The target was a PadR family transcriptional regulator from Actinomycetes.

Target sequence: MGKLLTEMLKGTLEGIVLAILSGRPAYGYEITAWLRDQGFSDIAEGTVYALLVRIERRGLVDVEKVPSEKGPPRKVYSLNAQGREYLEEFWRTWSFLAERLEQLREEGK

Starting nanobody, numbered sequentially along the chain: QLQLVESGGGLVQAGGSMRLSCAASRNIIDDLMGWHRQAPGKQRELVAKILEKATQYADSVKGRFTISRDNTKNTVYLQMNSLKVEDTAVYYCAAQENFGKTPYWGQGTQVTVSS

The two are predicted to dock like this:
């Protein structure tokens, strides 16, 4: 189950992160912690941060820098209008895939 | 544990303004704070959320309502302007300590907007 989940994640993790942010703003570390709690325990912290950097550069999120006692400022991420538009496309693409898979399962009966 | 106490509700005429306050029993600096509302016969709905300075609003209140916080007073505010009869509801303060945890809720404060 973990190995199959990892393979399916390769194409969906970005959409999952955007979906998380559609429900509330979050610190980057909260996103990583939530993913691990939901059973994505092998996700490296660096993988999530690299995704967040990419999402920020693409203009899909707004970022607030919050001072930290030690180290660089923490970032609070929130989904913006462009990010919501991309997330809607992600859901449509997922629905298309899910429908095609369901048709295949029905044909095998 | 965390206790939340709302105040500031009451009767106001349409077009008017009102500010709600939510006092927390502990430091809320890292909490996701929010306001929800429930009109008679309807389900509770999100009004606004805030984490640090990042905010999110329901479309129906965007541009009219402002959520803010004062961490030195452990208090969250909801400034409500250009009030409409449709804004009549019980308003609840909510706090979420961590992603995925059940929110704490206040007891609610009634806001009634008359025409």
């Amino acid at each position: 189950m973990g190995k199959l989940l990892t393979e399916m994640l390769k194409g969906t993790l970005e959409g999952i992160v955007l979906a998380i942010l559609s429900g509330r703003p979050a610190y980057g570390y909260e996103i990583t912690a939530w993913l691990r709690d939901q059973g994505f325990s092998d996700i490296a912290e660096g993988t999530v941060y690299a995704l967040l950097v990419r999402i920020e550069r693409r203009g899909l999120v707004d970022v607030e820098k919050v001072p930290s006692e030690k180290g660089p400022p923490r970032k609070v991420y929130s989904l913006n209008a462009q990010g919501r538009e991309y997330l809607e496309e992600f859901w449509r693409t997922w629905s298309f895939l899910a429908e095609r898979l369901e048709q295949l399962r029905e044909e095998g009966k | 544990q965390l206790q939340l106490v709302e105040s500031g509700g009451g009767l106001v005429q349409a077009g008017g303004s009102m500010r709600l306050s939510c006092a927390a029993s502990r430091n809320i600096i890292d909490d996701l704070m929010g306001w929800h509302r429930q009109a008679p016969g309807k389900q509770r709905e999100l009004v606004a959320k805030i984490l640090e300075k990042a905010t999110q609003y329901a479309d129906s209140v965007k541009g009219r309502f402002t959520i803010s916080r004062d961490n030195t007073k452990n208090t969250v505010y909801l400034q409500m302007n250009s009030l409409k009869v449709e804004d009549t509801a019980v308003y609840y303060c909510a706090a979420q300590e961590n992603f995925g945890k059940t929110p704490y809720w206040g007891q609610g404060t009634q806001v009634t907007v008359s025409s």

Every structure and binding outcome described here was predicted by computation rather than measured.

## Trial 1: L32Y

Leu32, in the binder's CDR1 loop, lay against target Arg24. Replacing it with tyrosine gave a large predicted loss, and the starting design remained the parent sequence. No reliable binding geometry emerged, perhaps because the rigid ring could not fit where leucine had.

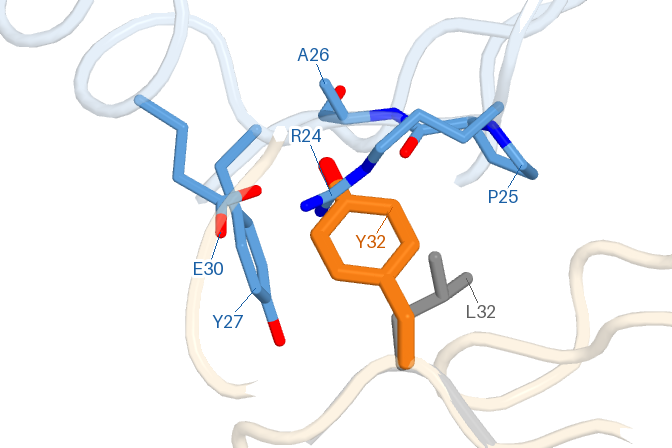
L32Y overlaid on the parent pose, with the old side chain gray, the new one orange, and target residues, including Arg24 and Pro25, blue. Throughout, dashed lines are the polar contacts of just the one model drawn; the text counts only contacts that most of the models share.

## Trial 2: F99K

Phe99 in CDR3 contacted target Ile20, Arg24, Ala26, Glu30 and Trp34. Lysine was predicted to be tolerated, but brought no gain and was not kept. It rested on target Tyr29 instead, and new contacts elsewhere, including a hydrogen bond from binder Asn98 to that tyrosine, may have offset the lost packing.

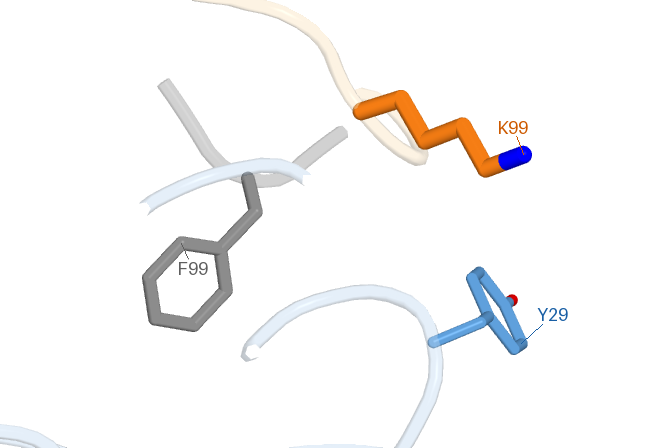
F99K beside target Tyr29, with the parent binder overlaid on the new pose.

## Trial 3: L51M+E52N

In CDR2, Leu51 nestled among target Pro25, Ala26, Tyr27 and Val76, while binder Glu52 hydrogen-bonded to that tyrosine and touched target Val66 and Val76. The pair was expected to reduce affinity. The binder could not be placed with confidence, and either replacement might have loosened this shared patch.

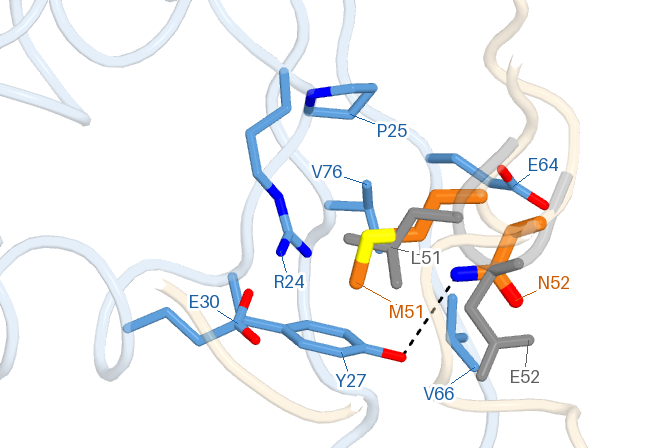
L51M+E52N near target Pro25, Tyr27, Val66 and Val76.

## Trial 4: A54N+F99T

Binder Ala54 touched target Pro25 and made a backbone hydrogen bond to target Glu64, while Phe99 covered the target's Ile20 and Trp34. Together the replacements were predicted to destabilize the complex severely, leaving no dependable pose. Asparagine may have crowded a small site, or threonine may have covered too little surface.

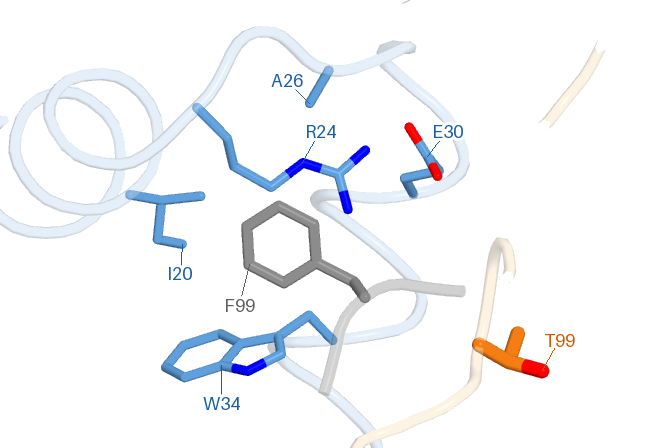
F99T overlaid on the parent pose near target Ile20, Arg24 and Trp34.

## Trial 5: L51E

Here binder Leu51 alone was replaced, at its contact with target Pro25, Ala26, Tyr27 and Val76. Glutamate was predicted to be highly damaging. No convincing complex formed in the model, probably because burying a carboxylate on this largely nonpolar surface would strip away its water without supplying a countercharge.

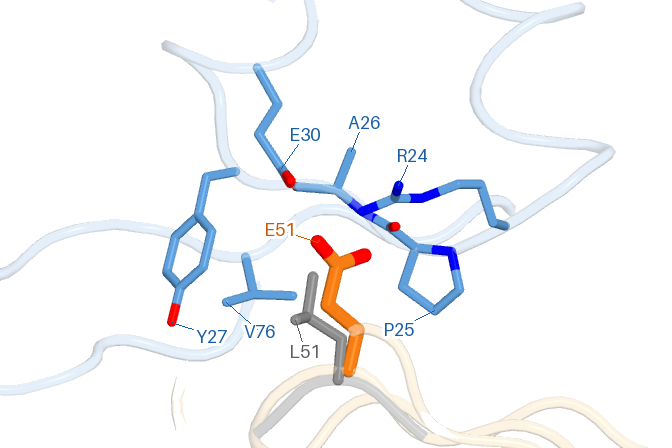
L51E overlaid on the parent pose near target Pro25, Tyr27 and Val76.

## Trial 6: K49Q

Lys49 in CDR2 hydrogen-bonded to the backbone of target Gly23 and leaned on target Arg24. Glutamine gave a predicted gain and entered the parent sequence.

Gln49 kept both contacts. Binder Gln96 gained a hydrogen bond to target Arg24, as did the Phe99 backbone to target Glu30, while binder Gln56 traded its bond to target Ser22 for packing against Pro25. A neutral amide probably preserved the useful hydrogen bond while removing repulsion from the arginine.

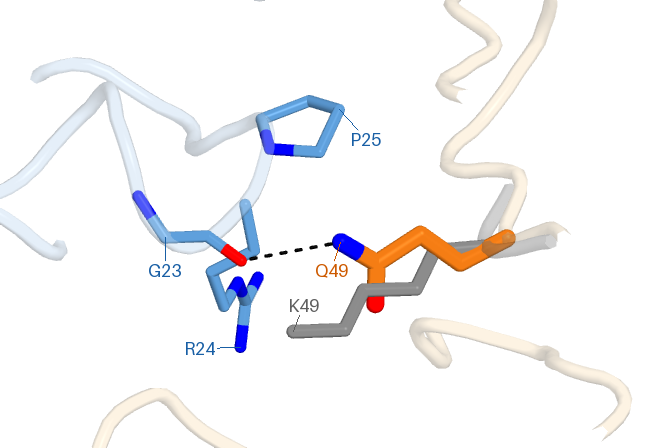
K49Q beside target Gly23, Arg24 and Pro25.

## Trial 7: E52G+F99L

Binder Glu52 engaged target Tyr27, Val66 and Val76 but lay near the like charge of Glu64. Binder Phe99 touched target Ile20, Arg24, Glu30 and Trp34. The double replacement was expected to enhance affinity and was carried forward.

Leu99 retained the ring's contacts, whereas Gly52 only grazed the target. In CDR1, Asp30 exchanged target Tyr27 and Arg74 for a hydrogen bond to Ser68, and binder Ile29 reached target Pro67 and Glu69. A better leucine fit or relief of charge repulsion could have contributed, but the two were not separated.

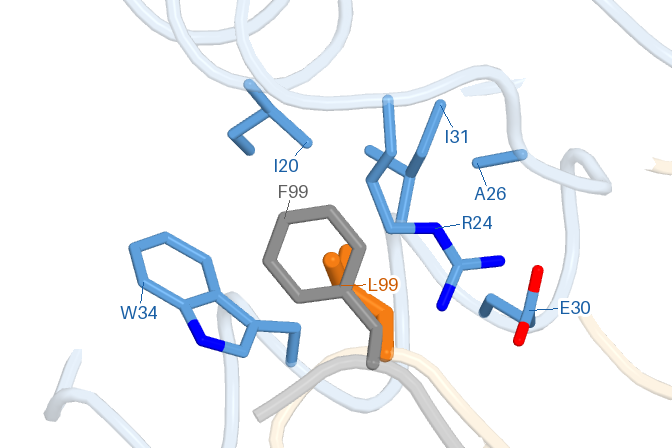
F99L among target Ile20, Arg24, Glu30 and Trp34.

## Trial 8: N27K+G52E

Asn27 in CDR1 hydrogen-bonded to target Glu69, and binder Gly52 scarcely reached target Glu64 and Val66. This pair was predicted to stabilize the complex, so the parent sequence now carried N27K+K49Q+F99L.

Lys27 made no lasting contact, and CDR1 let go of target residues 67 to 69. The restored Glu52 recovered its earlier contacts, and both it and binder Asp30 formed salt bridges with target Arg74. These may have outweighed repulsion from target Glu64, although a contribution from Lys27 could not be excluded.

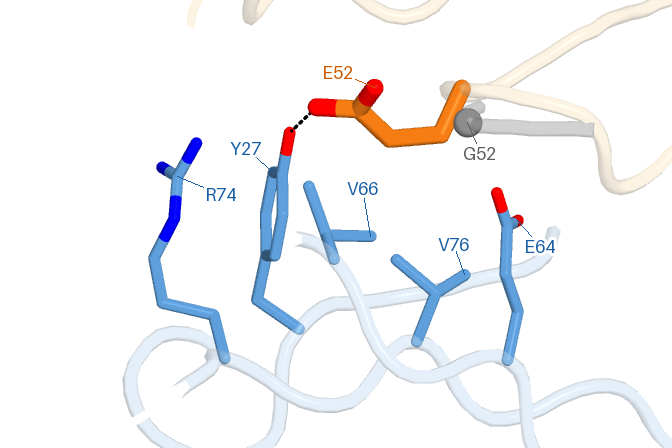
G52E near target Tyr27, Glu64 and Arg74.

## Trial 9: Q56L+L99W

Binder Gln56 rested on target Arg24 and Pro25, and Leu99 fitted among target Ile20, Arg24, Glu30, Ile31 and Trp34. A large predicted loss followed their replacement. Leu56 made only glancing contact, Trp99 held only target Trp34, and binder Gln49 and Gln96 lost their hydrogen bonds to the target. The bulky indole may have pried the surfaces apart, though Q56L could also have been responsible.

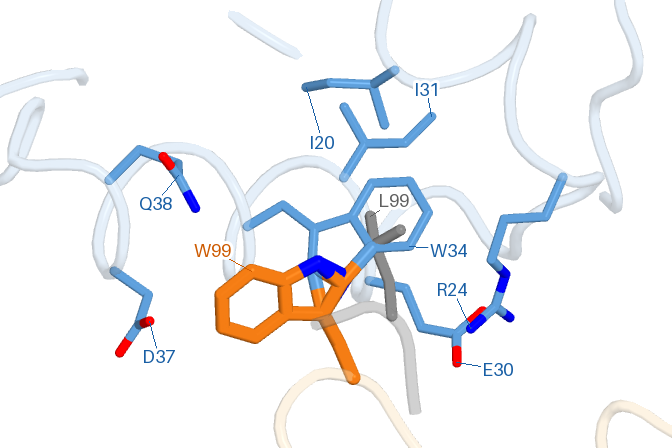
L99W near target Ile20, Trp34, Asp37 and Gln38.

## Trial 10: L51D+E97A

Binder Leu51 occupied the patch around target Pro25 and Val76, whereas Glu97 in CDR3 merely brushed target Glu30. The combination was predicted to be severely damaging and yielded no trustworthy pose. The result resembled that of L51E, suggesting another poorly accommodated acid, but the effect of E97A was not isolated.

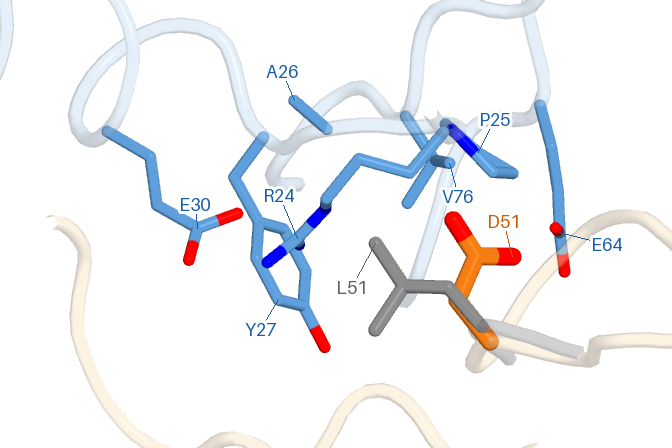
L51D overlaid on the parent pose near target Pro25, Tyr27 and Val76.

## Trial 11: L51F+N98V

The same leucine was replaced along with binder Asn98, which lightly touched target Arg24, Tyr29 and Glu30. These changes were expected to reduce affinity sharply. The binding geometry became uncertain. If phenylalanine was the cause, the site required a particular shape as well as a nonpolar side chain.

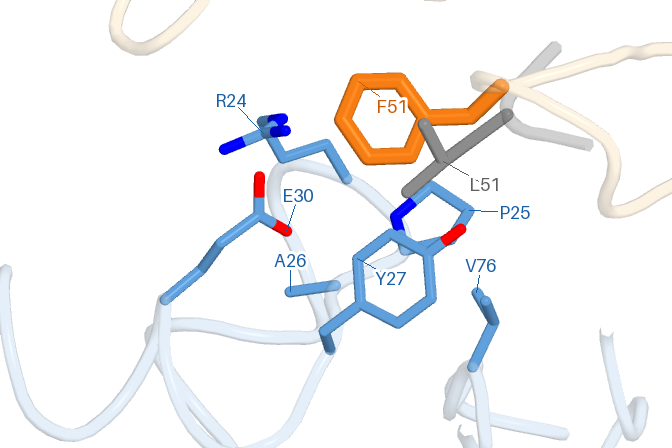
L51F near target Pro25, Ala26, Tyr27 and Val76.

## Trial 12: E97R+L99F

Binder Glu97 skimmed target Glu30, while Leu99 sat in the hollow lined by target Ile20, Ile31 and Trp34. The predicted loss was large. Arg97 formed no salt bridge with target Glu30, and Phe99 kept most of leucine's contacts but missed target Ile31. Binder Gln56 shifted from target Pro25 to Ser22. These modest differences did not explain the size of the loss.

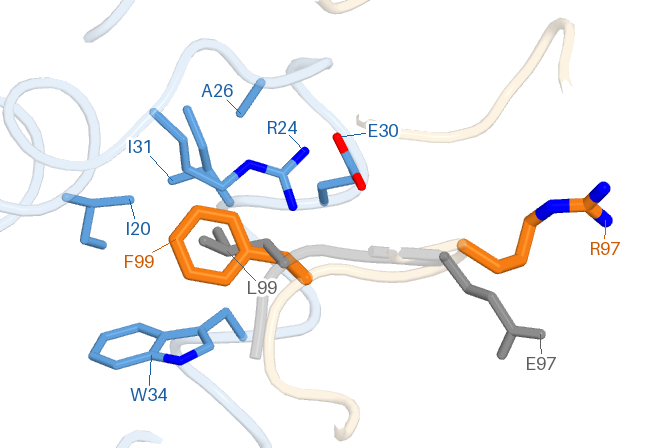
E97R+L99F near target Glu30, Ile31 and Trp34.

## Trial 13: D30N+K53S

Binder Asp30 formed a salt bridge with target Arg74, and binder Lys53 held target Glu64 through packing and a backbone hydrogen bond. The replacements were predicted to be neutral, leaving the parent sequence unchanged. Asn30 hydrogen-bonded to target Tyr27 and Arg74, while Ser53 kept the backbone bond and added one from its hydroxyl. Hydrogen bonds apparently could stand in for charge here.

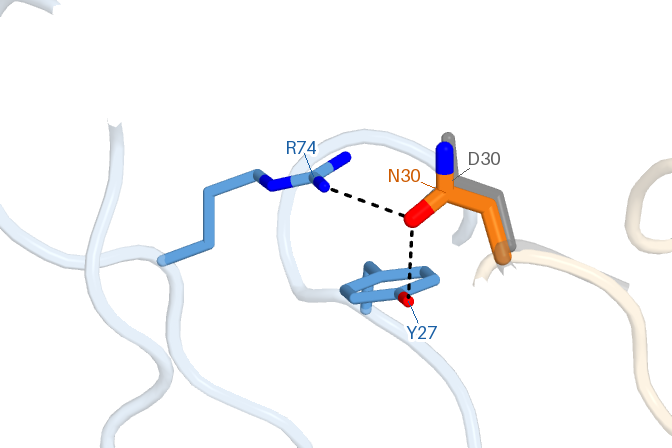
D30N beside target Tyr27 and Arg74.

## Trial 14: L32R

Binder Leu32 still lay against target Arg24. Arginine was predicted to be tolerated, without advantage, and was not adopted. It kept that contact, hydrogen-bonded to the backbone of target Pro25 and formed a salt bridge with target Glu30. Losses elsewhere may have cancelled the benefit, since binder Gln96 released target Arg24 and binder Leu99 left target Ile20.

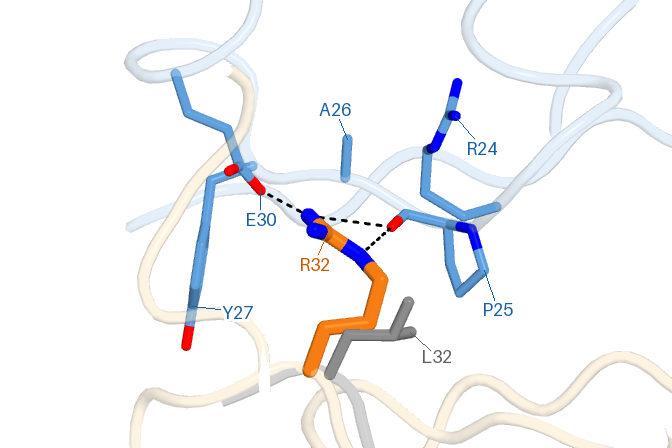
L32R near target Arg24, Pro25 and Glu30.

## Trial 15: Q49K

Binder Gln49 bonded to the backbone of target Gly23 and touched Arg24 and Pro25 beside it. Restoring lysine was predicted to destabilize the complex. The hydrogen bond survived, but neither binder residue 49 nor Gln56 still packed against target Pro25. As in trial 6, a positive charge beside target Arg24 appeared unfavorable.

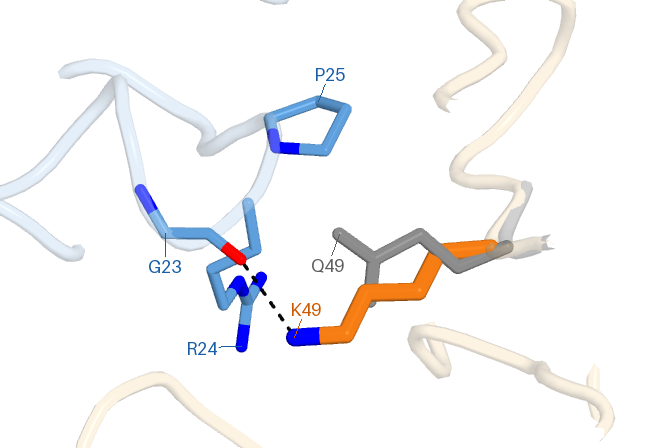
Q49K beside target Gly23, Arg24 and Pro25.

## Trial 16: L32I+E97M

Binder Leu32 contacted target Arg24, and binder Glu97 hardly met target Glu30. Replacing both was predicted to be highly damaging. The contacts were essentially unchanged and offered no explanation. Every variant lacking Glu97 had fared poorly, although each also carried a second replacement.

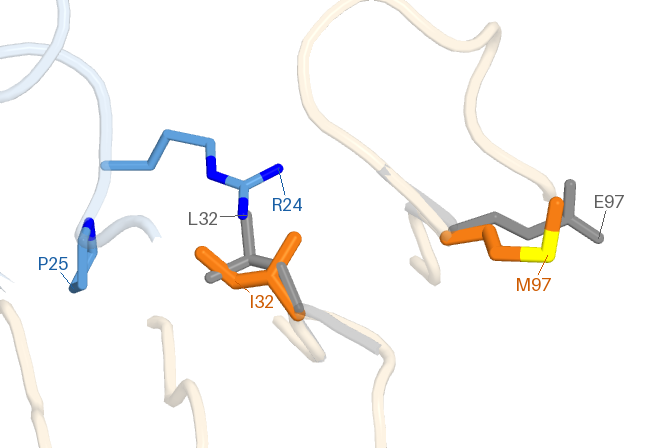
L32I+E97M with target Arg24 and Pro25.

## Trial 17: I29L+L99F

Ile29 in CDR1 grazed target Tyr27, while binder Leu99 contacted target Ile20, Arg24, Glu30, Ile31 and Trp34. The pair was expected to reduce affinity greatly. Leu29 remained peripheral, and Phe99 again lacked the contact with target Ile31. Together with trial 12, this suggested that leucine fitted better, though neither trial tested L99F alone.

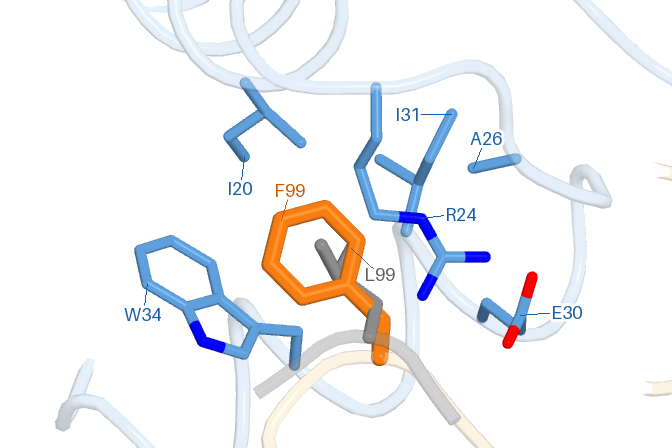
L99F among target Ile20, Ile31 and Trp34.

## The final design

The best design was that of trial 8, which carried N27K+K49Q+F99L and showed a large predicted gain over the start, with a confidently modelled interface.

Final sequence: QLQLVESGGGLVQAGGSMRLSCAASRKIIDDLMGWHRQAPGKQRELVAQILEKATQYADSVKGRFTISRDNTKNTVYLQMNSLKVEDTAVYYCAAQENLGKTPYWGQGTQVTVSS

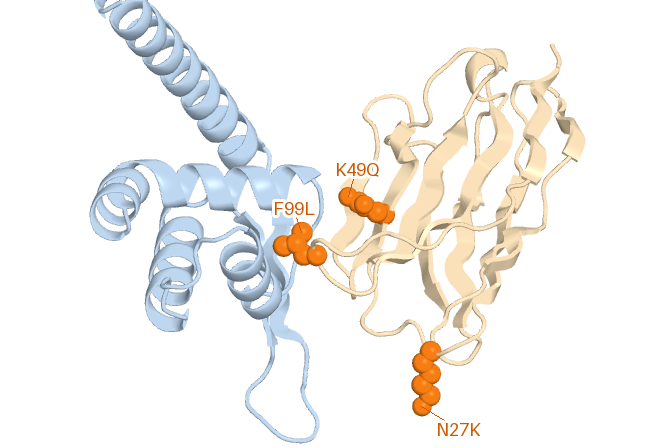
The final complex, with the target pale blue, the binder pale orange and the side chains of N27K+K49Q+F99L as orange spheres.

The predictions favored a binder that gripped the target loop from Arg24 to Tyr27 with CDR2 and covered the neighboring helices with CDR3. Binder Leu51 suited the nonpolar patch at target Pro25 and Val76, and Leu99 appeared to suit the hollow at target Ile20, Ile31 and Trp34. The clearest preference was for neutral glutamine over lysine at binder position 49, beside target Arg24. Binder Glu52 and Asp30 met target Arg74 in the best design, although neutral hydrogen-bonding side chains served equally well at positions 30 and 53.

On the binder, the predictions argued against an acid at position 51, lysine at 49 and tyrosine at 32. Less certainly, because the evidence came from paired replacements, they also disfavored aromatic rings at 51 and 99 and the removal of Glu97.